Target, an HNH endonuclease from Pseudomonadota: MSDPLASQPCPLCGRPLGTVNIDRHHLIPKTFKGKEQFPIHKICHRKIHSAFTERELLNTYHTWEALRAHEDIRAFIAWVARKPPDFYTRTYTANSKKARR

Starting antibody Fv, with VH and VL each numbered sequentially: VH: EVQLVESGGGVVQPGRSLRLSCAASGFIFGIFQMHWVRQAPGKGLEWVAVIWTDGITKYYADSVKGRFTISRDNSKSTLYLQMNNLRAEDTAVYYCARLDFYVDPETGSISYSLAYWGQGTLVTVSS VL: QSVLTQPPSVSAAPGQKVTISCSGSSSKMGNLSISWYQQLPGTAPKLLIYDNSKRPSGIPDRFSGSKSGTSATLGITGLQTGDEADYYCGTTDAFGNTVVFGGGTKLTVL

Modelled complex:
């Protein structure tokens, strides 16, 4: 089986995308008419939306570079770095978004 | 397979302009920072410019700032370098390169390197 | 832009070992990772070592890298005539925005 997507790196964490637990992310939120989507690990996609509001994504974290520069995202990337490409769990949640409520 | 192919080099007179292209294939172009690096004949490597994935954030070496413009079209998987007011010291082979990042699973640190390079295109600025 | 300093040339016989040094200011090398690039005659540079000591797929383990403080070393064992090339060290800043190269080292295999 040669899935050309599976060997492509995840834009957030850099691990290969793999074959399951893949979402798509709008850098500019769809609520603000963002159209371009990127394949991304489901766990990475959930981390982005748990860490940032849609307004924060629009105003500040609308690039892969800005996302990876954030300290909570860097900690998450370090944690997931040794996980297999198709890894998924629901238990990792960033506290910074909850604190901003 | 990752491929980067530069084009648009040639011989031009000082003060003229030239536009370089780099066609990318084999990867999702829009998720990588892209760089231009040049090498004058018989000399070492000199970093020229970077463009972020958004196509907006850009940085330049001092030697080209104000004269060169890096740009990208993610829908065409193409990187560009517009070179204006060319000088003899701009004579070089120009390479496009893809910046990769690596996360060390032991330490969690992120590092960067120019992991893939094109074959280069020669620009000669001569009267 | 601080220049990373490399010896201009090194030489050794086939089968021998050689090391190539790279040094720079603490701002260019202190907390930043070093990469090494090989440029065979008439070709584009190729990534040889990243993150101080890691090898990309396809690079044999006779190429090694290390870093201590503001100094880094590329090691090549079992030298082959095909290893004759220019070798560059390089760093990026913490976000990948700028790249600095050493002046390069010409390896001659005698």
């Amino acid at each position: 089986m040669s899935d050309p997507l599976a060997s492509q790196p995840c834009p957030l964490c850099g691990r290969p995308l793999g074959t399951v637990n893949i979402d798509r992310h709008h850098l500019i939120p769809k609520t603000f008419k963002g159209k371009e989507q990127f394949p991304i690990h489901k766990i990475c996609h959930r981390k982005i939306h748990s860490a940032f509001t849609e307004r924060e994504l629009l105003n500040t974290y609308h690039t892969w570079e800005a996302l990876r520069a954030h300290e909570d995202i860097r900690a998450f990337i370090a944690w997931v770095a040794r996980k297999p490409p198709d890894f998924y769990t629901r238990t990792y949640t960033a506290n910074s978004k909850k604190a901003r409520r | 397979e990752v491929q980067l192919v530069e084009s648009g080099g040639g011989v031009v007179q000082p003060g003229r302009s030239l536009r370089l292209s780099c066609a990318a294939s084999g990867f999702i172009f829009g998720i990588f920072q892209m760089h231009w690096v040049r090498q004058a004949p018989g000399k070492g490597l000199e970093w020229v410019a970077v463009i972020w994935t958004d196509g907006i954030t850009k940085y330049y070496a001092d030697s080209v700032k104000g004269r060169f413009t890096i740009s990208r079209d993610n829908s065409k998987s193409t990187l560009y370098l517009q070179m204006n007011n060319l000088r003899a010291e701009d004579t070089a082979v120009y390479y496009c390169a893809r910046l990769d990042f690596y996360v060390d699973p032991e330490t969690g640190s992120i590092s960067y390197s120019l992991a893939y390079w094109g074959q280069g295109t020669l620009v000669t600025v001569s009267s | 832009q601080s220049v990373l300093t490399q010896p201009p040339s090194v030489s050794a016989a086939p089968g021998q070992k050689v090391t190539i040094s790279c040094s720079g200011s603490s701002s260019k090398m202190g907390n930043l990772s070093i990469s090494w690039y090989q440029q065979l005659p008439g070709t584009a540079p190729k990534l040889l070592i990243y993150d101080n000591s890691k090898r990309p797929s396809g690079i044999p383990d006779r190429f090694s890298g290390s870093k201590s403080g503001t100094s880094a070393t590329l090691g090549i064992t079992g030298l082959q005539t095909g290893d004759e090339a220019d070798y560059y060290c390089g760093t990026t800043d913490a976000f990948g925005n700028t790249v600095v190269f050493g002046g390069g080292t010409k390896l001659t295999v005698l």

Nobody measured binding here; all the structures and effects below came out of a structure prediction model.

The first candidate was VH I31T/T53S/E106D, and for this binder the combination was predicted to help binding. In CDR-H1, VH Ile31 had rested against the target's Pro11 and Phe38, and threonine kept both while adding Trp64. In CDR-H2, VH Ser53 gave up the threonine's packing against target Trp64 and Glu65 but retained the hydrogen bonds to Glu65, including one through the backbone. In CDR-H3, VH Glu106 had found no stable partner, whereas the shorter aspartate formed a salt bridge with target Arg82. That new charge pair was an appealing explanation, though no swap was tested alone. All three were carried forward as the template.

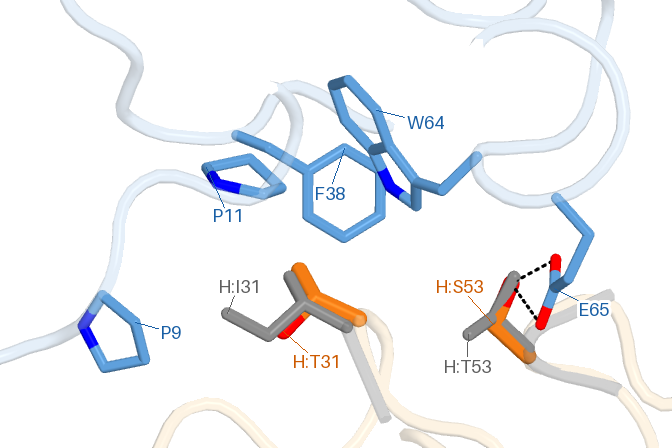
VH I31T and T53S near target Pro11, Phe38, Trp64 and Glu65, with old side chains in gray, new ones in orange and target residues in blue. The close-ups each come from a single predicted structure, whose polar contacts are dashed; the text counts only contacts that most of the models share.

VH S53A/F101L on the target: a probable impairment, and a large one. Alanine has no hydroxyl, so VH position 53 held Glu65 through its backbone bond only. In CDR-H3, VH Phe101 had lain against target Cys13, Gly14 and Arg68; leucine reached Cys13 and Arg68 but missed Gly14. VH Thr31 also came off target Trp64. A flat ring may cover that loop and arginine better than a branched side chain does, but the lost hydrogen bond could have contributed too. The template stayed as it was.

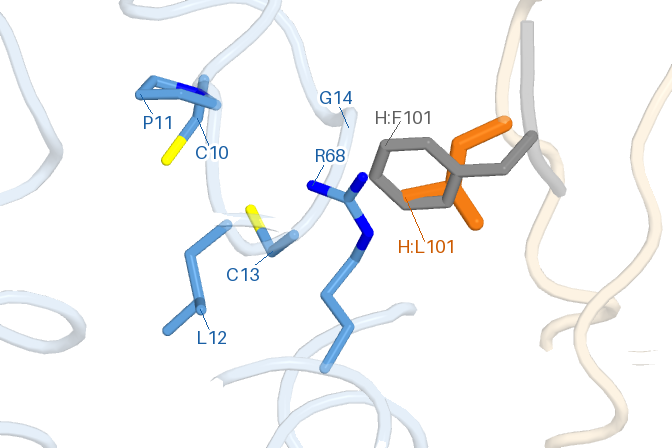
VH F101L beside the target's Cys10 to Gly14 stretch and Arg68.

From what the model said, VH G30S/S53G likely had no real effect on binding. VH Gly30 had only grazed target Phe38 and Trp64, and serine there made a hydrogen bond to Glu36. Glycine at VH 53 lost its hold on Glu65, but VH Gln33 picked up a hydrogen bond to that same glutamate. VH Ile110 also gained target Arg68, while VH Thr31 lost Trp64. I read this as gains and losses roughly cancelling, which would mean the Ser53 bonds were replaceable. Neither swap was kept.

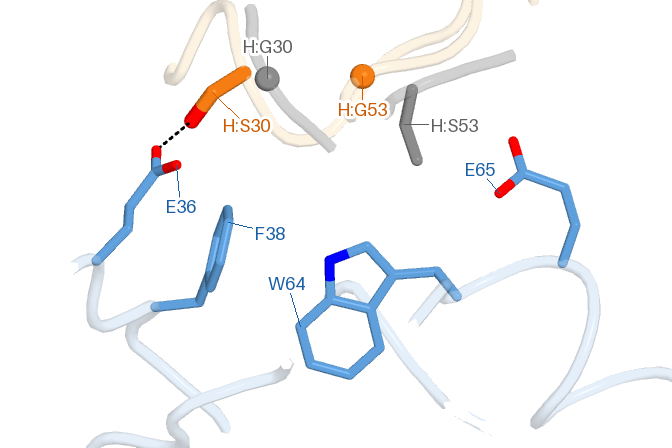
VH G30S and S53G with target Glu36, Phe38, Trp64 and Glu65.

Adding VH S113A to the template was expected to leave binding about the same. This CDR-H3 position had no consistent contact with the target as either serine or alanine, so removing the hydroxyl presumably cost the interface nothing and offered it nothing. Serine stayed.

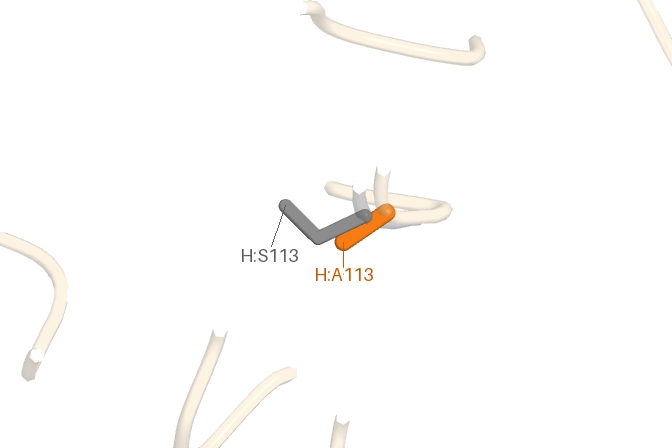
VH S113A, with no target residue near enough to be drawn.

As for VH V103F, the candidate was predicted to bind the target more loosely than the template. VH Val103, in CDR-H3, sat against Ile77 and Ala78 on a target helix, and phenylalanine touched the same two residues. The contacts alone therefore did not explain the drop. My guess is that a compact hydrophobic group already suited this surface, and the ring brought bulk without finding another partner. Valine was retained.

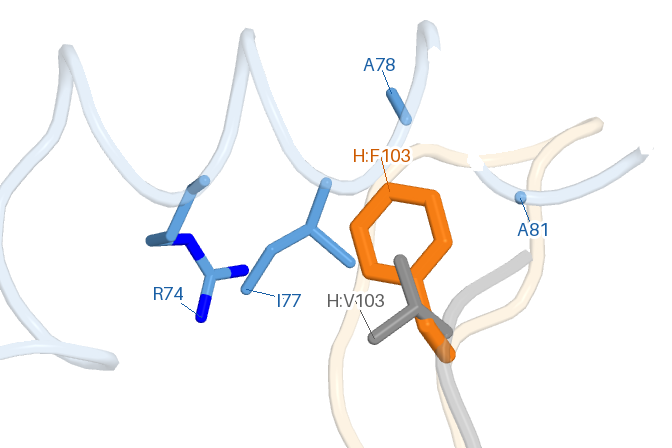
VH V103F next to target Arg74, Ile77, Ala78 and Ala81.

VH G30Q/S53T on the binder: predicted binding down versus the template. Glutamine at VH 30 leaned on target Phe38, which glycine had only brushed. Returning VH 53 to threonine restored its packing against Trp64 and Glu65 and preserved the hydrogen bonds, but VH Thr31 lost Trp64. The two larger side chains may have crowded that corner, although which one mattered was unresolved. Extra contacts at the swapped positions did not add up to a better design, and both swaps were dropped.

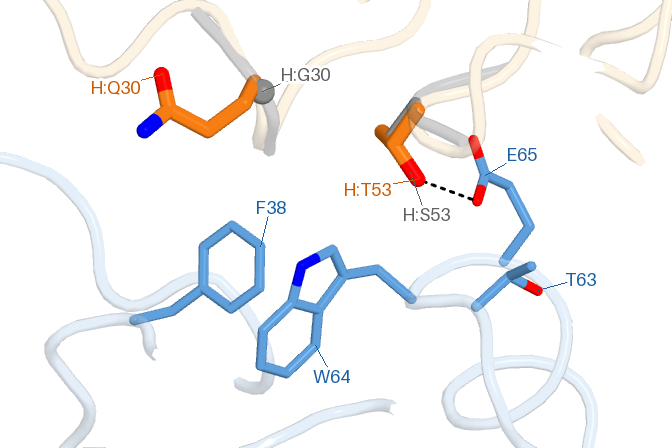
VH S53T and G30Q with target Phe38, Thr63, Trp64 and Glu65.

For this binder, VH Q33L/P105G/I110Y was predicted to hinder binding severely. In the template, VH Gln33 lay against target Glu65, VH Pro105 against Ala81 and Arg82, and VH Ile110 against Arg74. The model could not place the new candidate with any confidence, so there were no new contacts to compare. On general chemistry, leucine removed a polar neighbor from a carboxylate, glycine loosened a loop that proline had stiffened, and tyrosine needed more room. Any of those could have been responsible, and none of the swaps went forward.

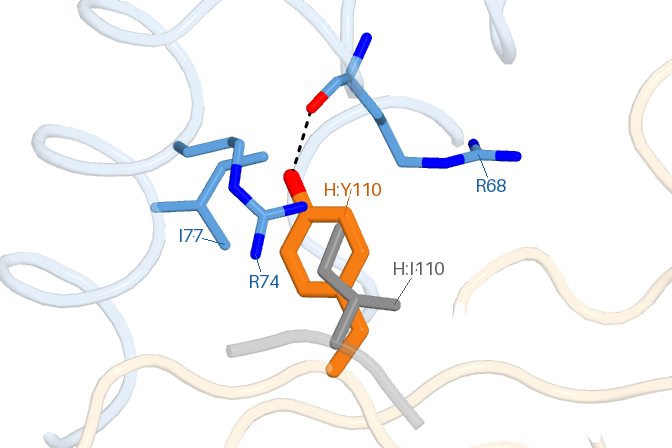
VH I110Y near target Arg68, Arg74 and Ile77.

VH D54G on the target: a probable wash. VH Asp54 in CDR-H2 had rested on target Thr63, and glycine made no lasting contact in its place. Losing both the contact and the charge with so little effect suggested that aspartate was contributing little overall. The template kept Asp54.

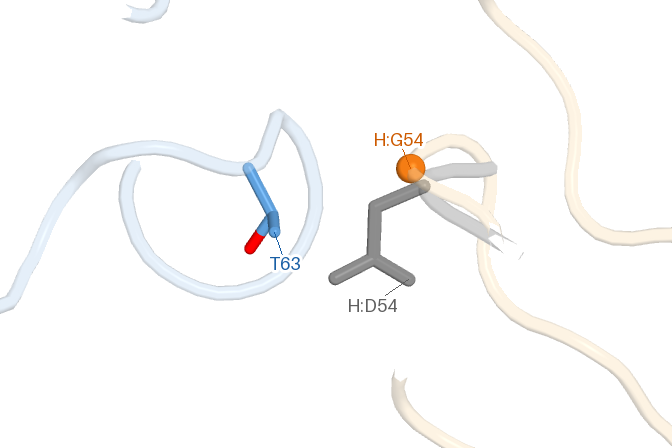
VH D54G beside target Thr63.

According to the model, VH F32I/W52N/F101T likely diminished binding a great deal. This removed three aromatics at once, one from each heavy-chain CDR: VH Phe32 from target Pro9, VH Trp52 from Glu65, and VH Phe101 from Cys13, Gly14 and Arg68. No reliable pose came back. The smaller replacements probably could not supply the same broad packing surfaces, but the loss could not be assigned to any one ring. The template was unchanged.

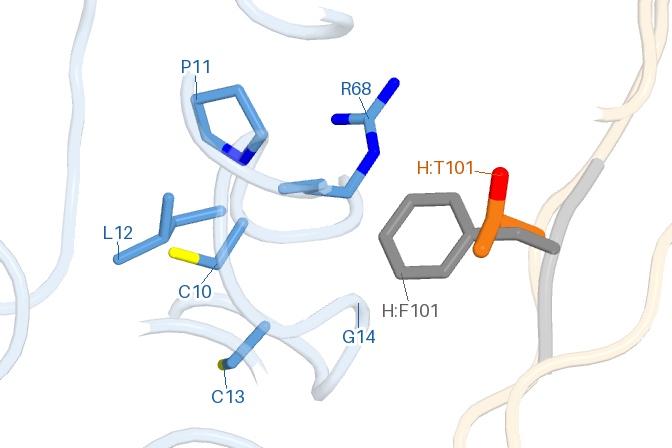
VH F101T, laid onto the template's pose, with target Cys10 to Gly14 and Arg68.

Putting VH D54L/D106E/Y112E into the binder was expected to make binding much weaker. VH Asp54 had touched target Thr63, VH Asp106 had paired with Arg82, and VH Tyr112 had only skimmed Arg74. Again the complex was too uncertain for new contacts to be read. Glutamate at VH 106 had not made the salt bridge in the starting design, so that pairing may have been lost. Tyr112 might also have been supporting CDR-H3 in ways its target contacts did not reveal. The candidate was set aside.

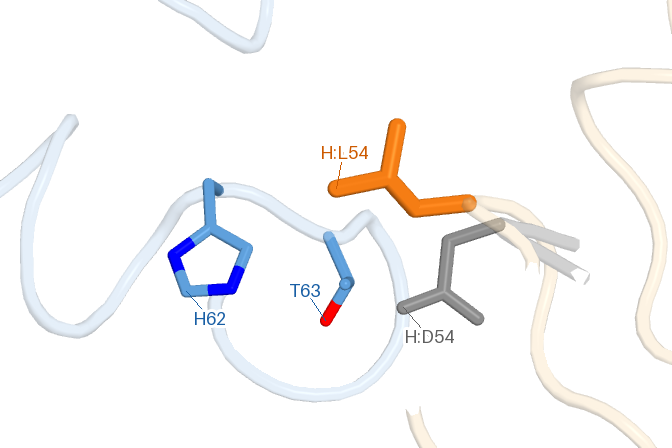
VH D54L near target His62 and Thr63.

With VH F101N/D104E, the binder was predicted to hold the target far more loosely. VH Asp104 had no regular target partner, while VH Phe101 had been covering Cys13, Gly14 and Arg68. The candidate had no trustworthy docked position. Trading a large ring for a small polar amide was the more obvious suspect, although a longer acid at 104 could have disturbed the loop. Neither swap was adopted.

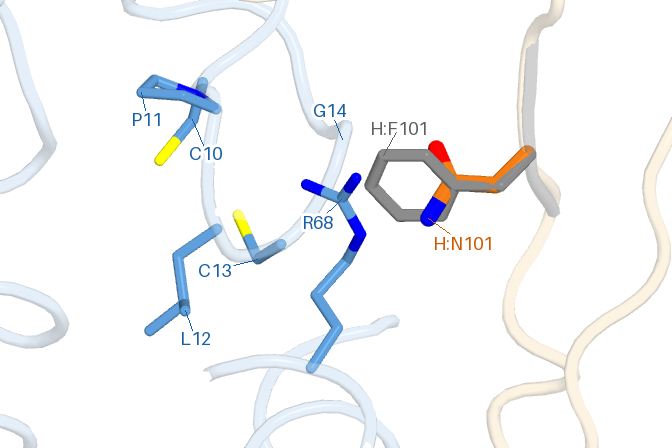
VH F101N, overlaid on the template's pose, beside target Cys10 to Gly14 and Arg68.

VH S53N/F101Y on the binder: predicted binding sharply down versus the template. The model gave no convincing arrangement to compare with the bonds from VH Ser53 to target Glu65, or with the packing of VH Phe101. Tyrosine preserved the ring, so aromatic character alone did not rescue this pair. Its hydroxyl may have fitted poorly, or asparagine may have been too large at 53. Every candidate that replaced Phe101 had fared much worse, but each carried another swap, so the case for phenylalanine was circumstantial. The template stood.

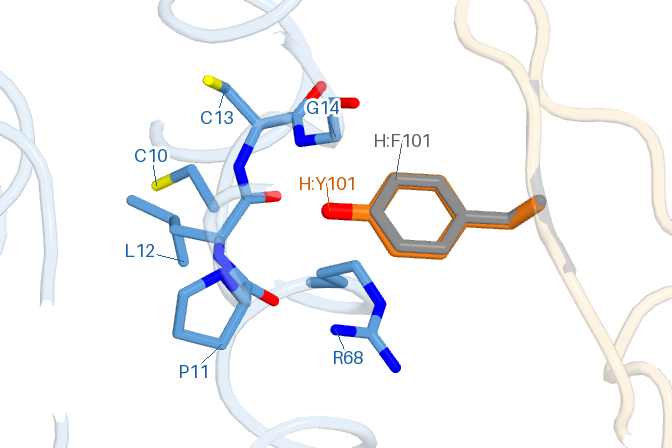
VH F101Y, placed on the template's pose, with target Cys10 to Gly14 and Arg68.

For this binder, VH I28V/G30N/W52Y was computed to hinder binding. Valine at VH 28 kept the isoleucine's packing on target Gln8 and Pro39 and made a backbone hydrogen bond to Gln8. VH Asn30 went well beyond glycine, packing against target Glu36 and Phe38 and hydrogen bonding to Glu36 and the Gln37 backbone. VH Tyr52 touched Thr63 as well as the tryptophan's partner, Glu65. VH Asn74 also engaged target Glu36, and VH Gln33 bonded to Glu65.

Against that, the backbone bonds from VH Gly26 to Gln8 and from VH Ser53 to Glu65 disappeared, as did the contact between VH Thr31 and Trp64. Perhaps the new polar contacts, which must compete with water, were worth less than the ones they displaced. These swaps were not kept.

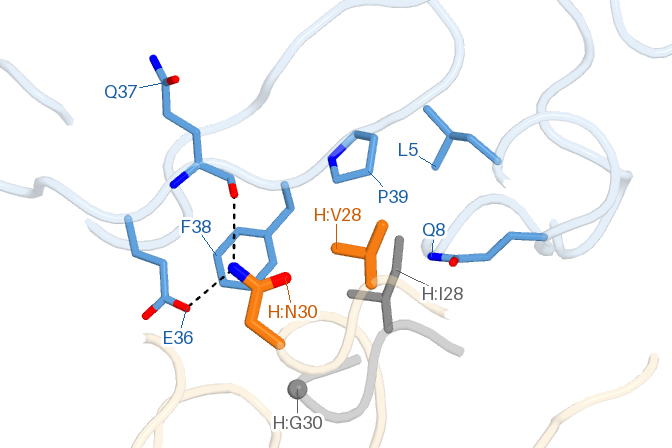
VH I28V and G30N with target Gln8, Glu36, Gln37, Phe38 and Pro39.

VH D54E/I110L on the target: a probable improvement. VH Glu54 still rested on target Thr63, and VH Leu110 lay against Arg74 just as isoleucine had. The only new feature was that Glu54 sat near the like charge of target Glu65, which would normally be unfavorable. The contacts did not account for this gain, and neither swap could be credited alone. Both went into the template.

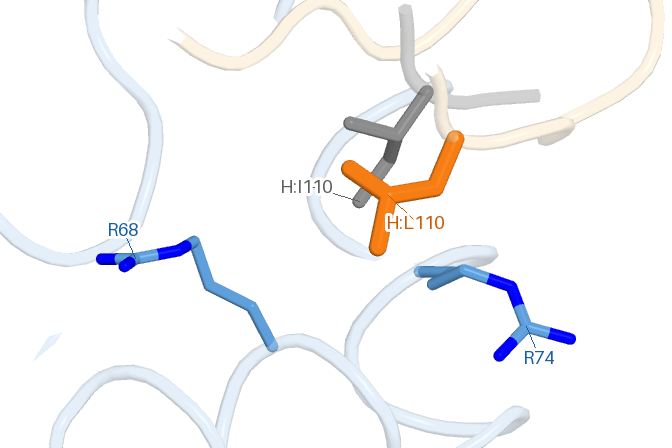
VH I110L beside target Arg68 and Arg74.

From what the model said, VH G108A likely enhanced binding. VH Gly108 in CDR-H3 already made a backbone hydrogen bond to target Arg74; alanine kept it and added packing against that residue. Further away, VH Thr31 gained a backbone bond to target Arg68, VH Phe101 reached Leu12, and VH Leu110 reached Ala69. Alanine restricts the backbone more than glycine does, so it may have steadied the loop as well as filling a small gap. As a lone swap it could take the credit, and it joined the template.

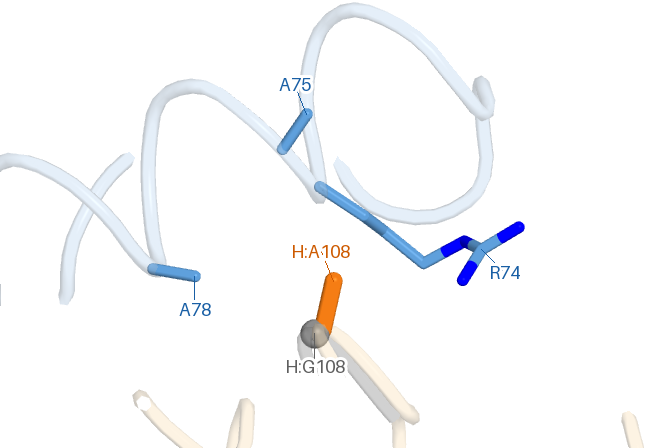
VH G108A with target Arg74, Ala75 and Ala78.

Adding VH T31M to that template was expected to make binding weaker. Methionine retained target Pro11 and Phe38 but lost both the Trp64 contact and the backbone bond to Arg68. VH Leu110 came off target Ala69, while VH Phe101 picked up Gly14. The original isoleucine had also missed Trp64, so this site seemed to fit a short side chain with a hydroxyl better than a larger hydrophobic one. Threonine stayed.

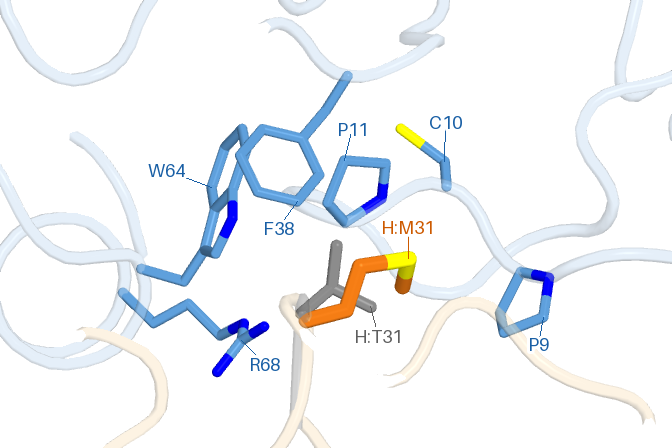
VH T31M among target Pro9, Cys10, Pro11, Phe38, Trp64 and Arg68.

The best design overall carried VH I31T/T53S/D54E/E106D/G108A/I110L, with VL unchanged. It had a confidently modelled interface and was predicted to bind far better than the starting Fv.

Its sequence: VH: EVQLVESGGGVVQPGRSLRLSCAASGFIFGTFQMHWVRQAPGKGLEWVAVIWSEGITKYYADSVKGRFTISRDNSKSTLYLQMNNLRAEDTAVYYCARLDFYVDPDTASLSYSLAYWGQGTLVTVSS VL: QSVLTQPPSVSAAPGQKVTISCSGSSSKMGNLSISWYQQLPGTAPKLLIYDNSKRPSGIPDRFSGSKSGTSATLGITGLQTGDEADYYCGTTDAFGNTVVFGGGTKLTVL

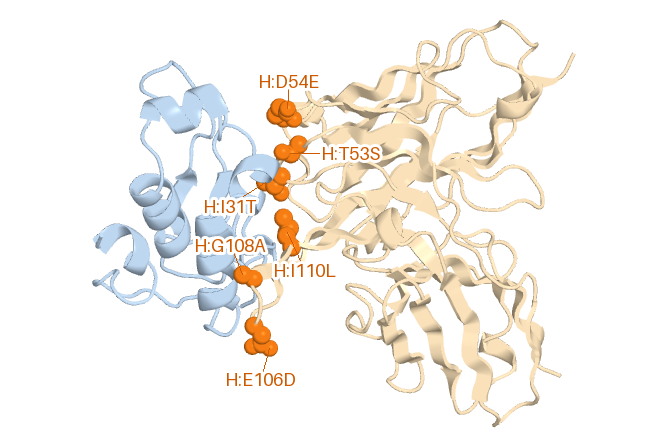
The whole final complex, with the target in pale blue, the binder in pale orange and the side chains that differ from the start as orange spheres.

What the predictions favored against this target was an interface carried by VH; the starting contact between VL Phe95 and target Ala69 was absent by the end. In CDR-H1, VH Gly26 and Ile28 held target Gln8 through their backbones, Phe32 covered Pro9, and a small threonine at 31 fitted among Pro11, Phe38, Trp64 and Arg68. Target Glu65 was met by VH Gln33, Trp52 and a small hydrogen-bonding Ser53, while VH 54, beside Thr63, accepted either acid or glycine.

In CDR-H3, the predictions favored phenylalanine at VH 101 against target Leu12, Cys13 and Arg68, and compact nonpolar side chains along the target's helical surface: VH Val103 on Ile77 and Ala78, Pro105 on Ala81, and Ala108 and Leu110 on Arg74. A short acid at VH 106 paired with target Arg82. The clearest things to avoid were extra bulk at VH 31 and 103. On the weaker evidence of combined swaps, the predictions also argued against replacing Phe101, stripping out several aromatics together, or putting an amide side chain at VH 30.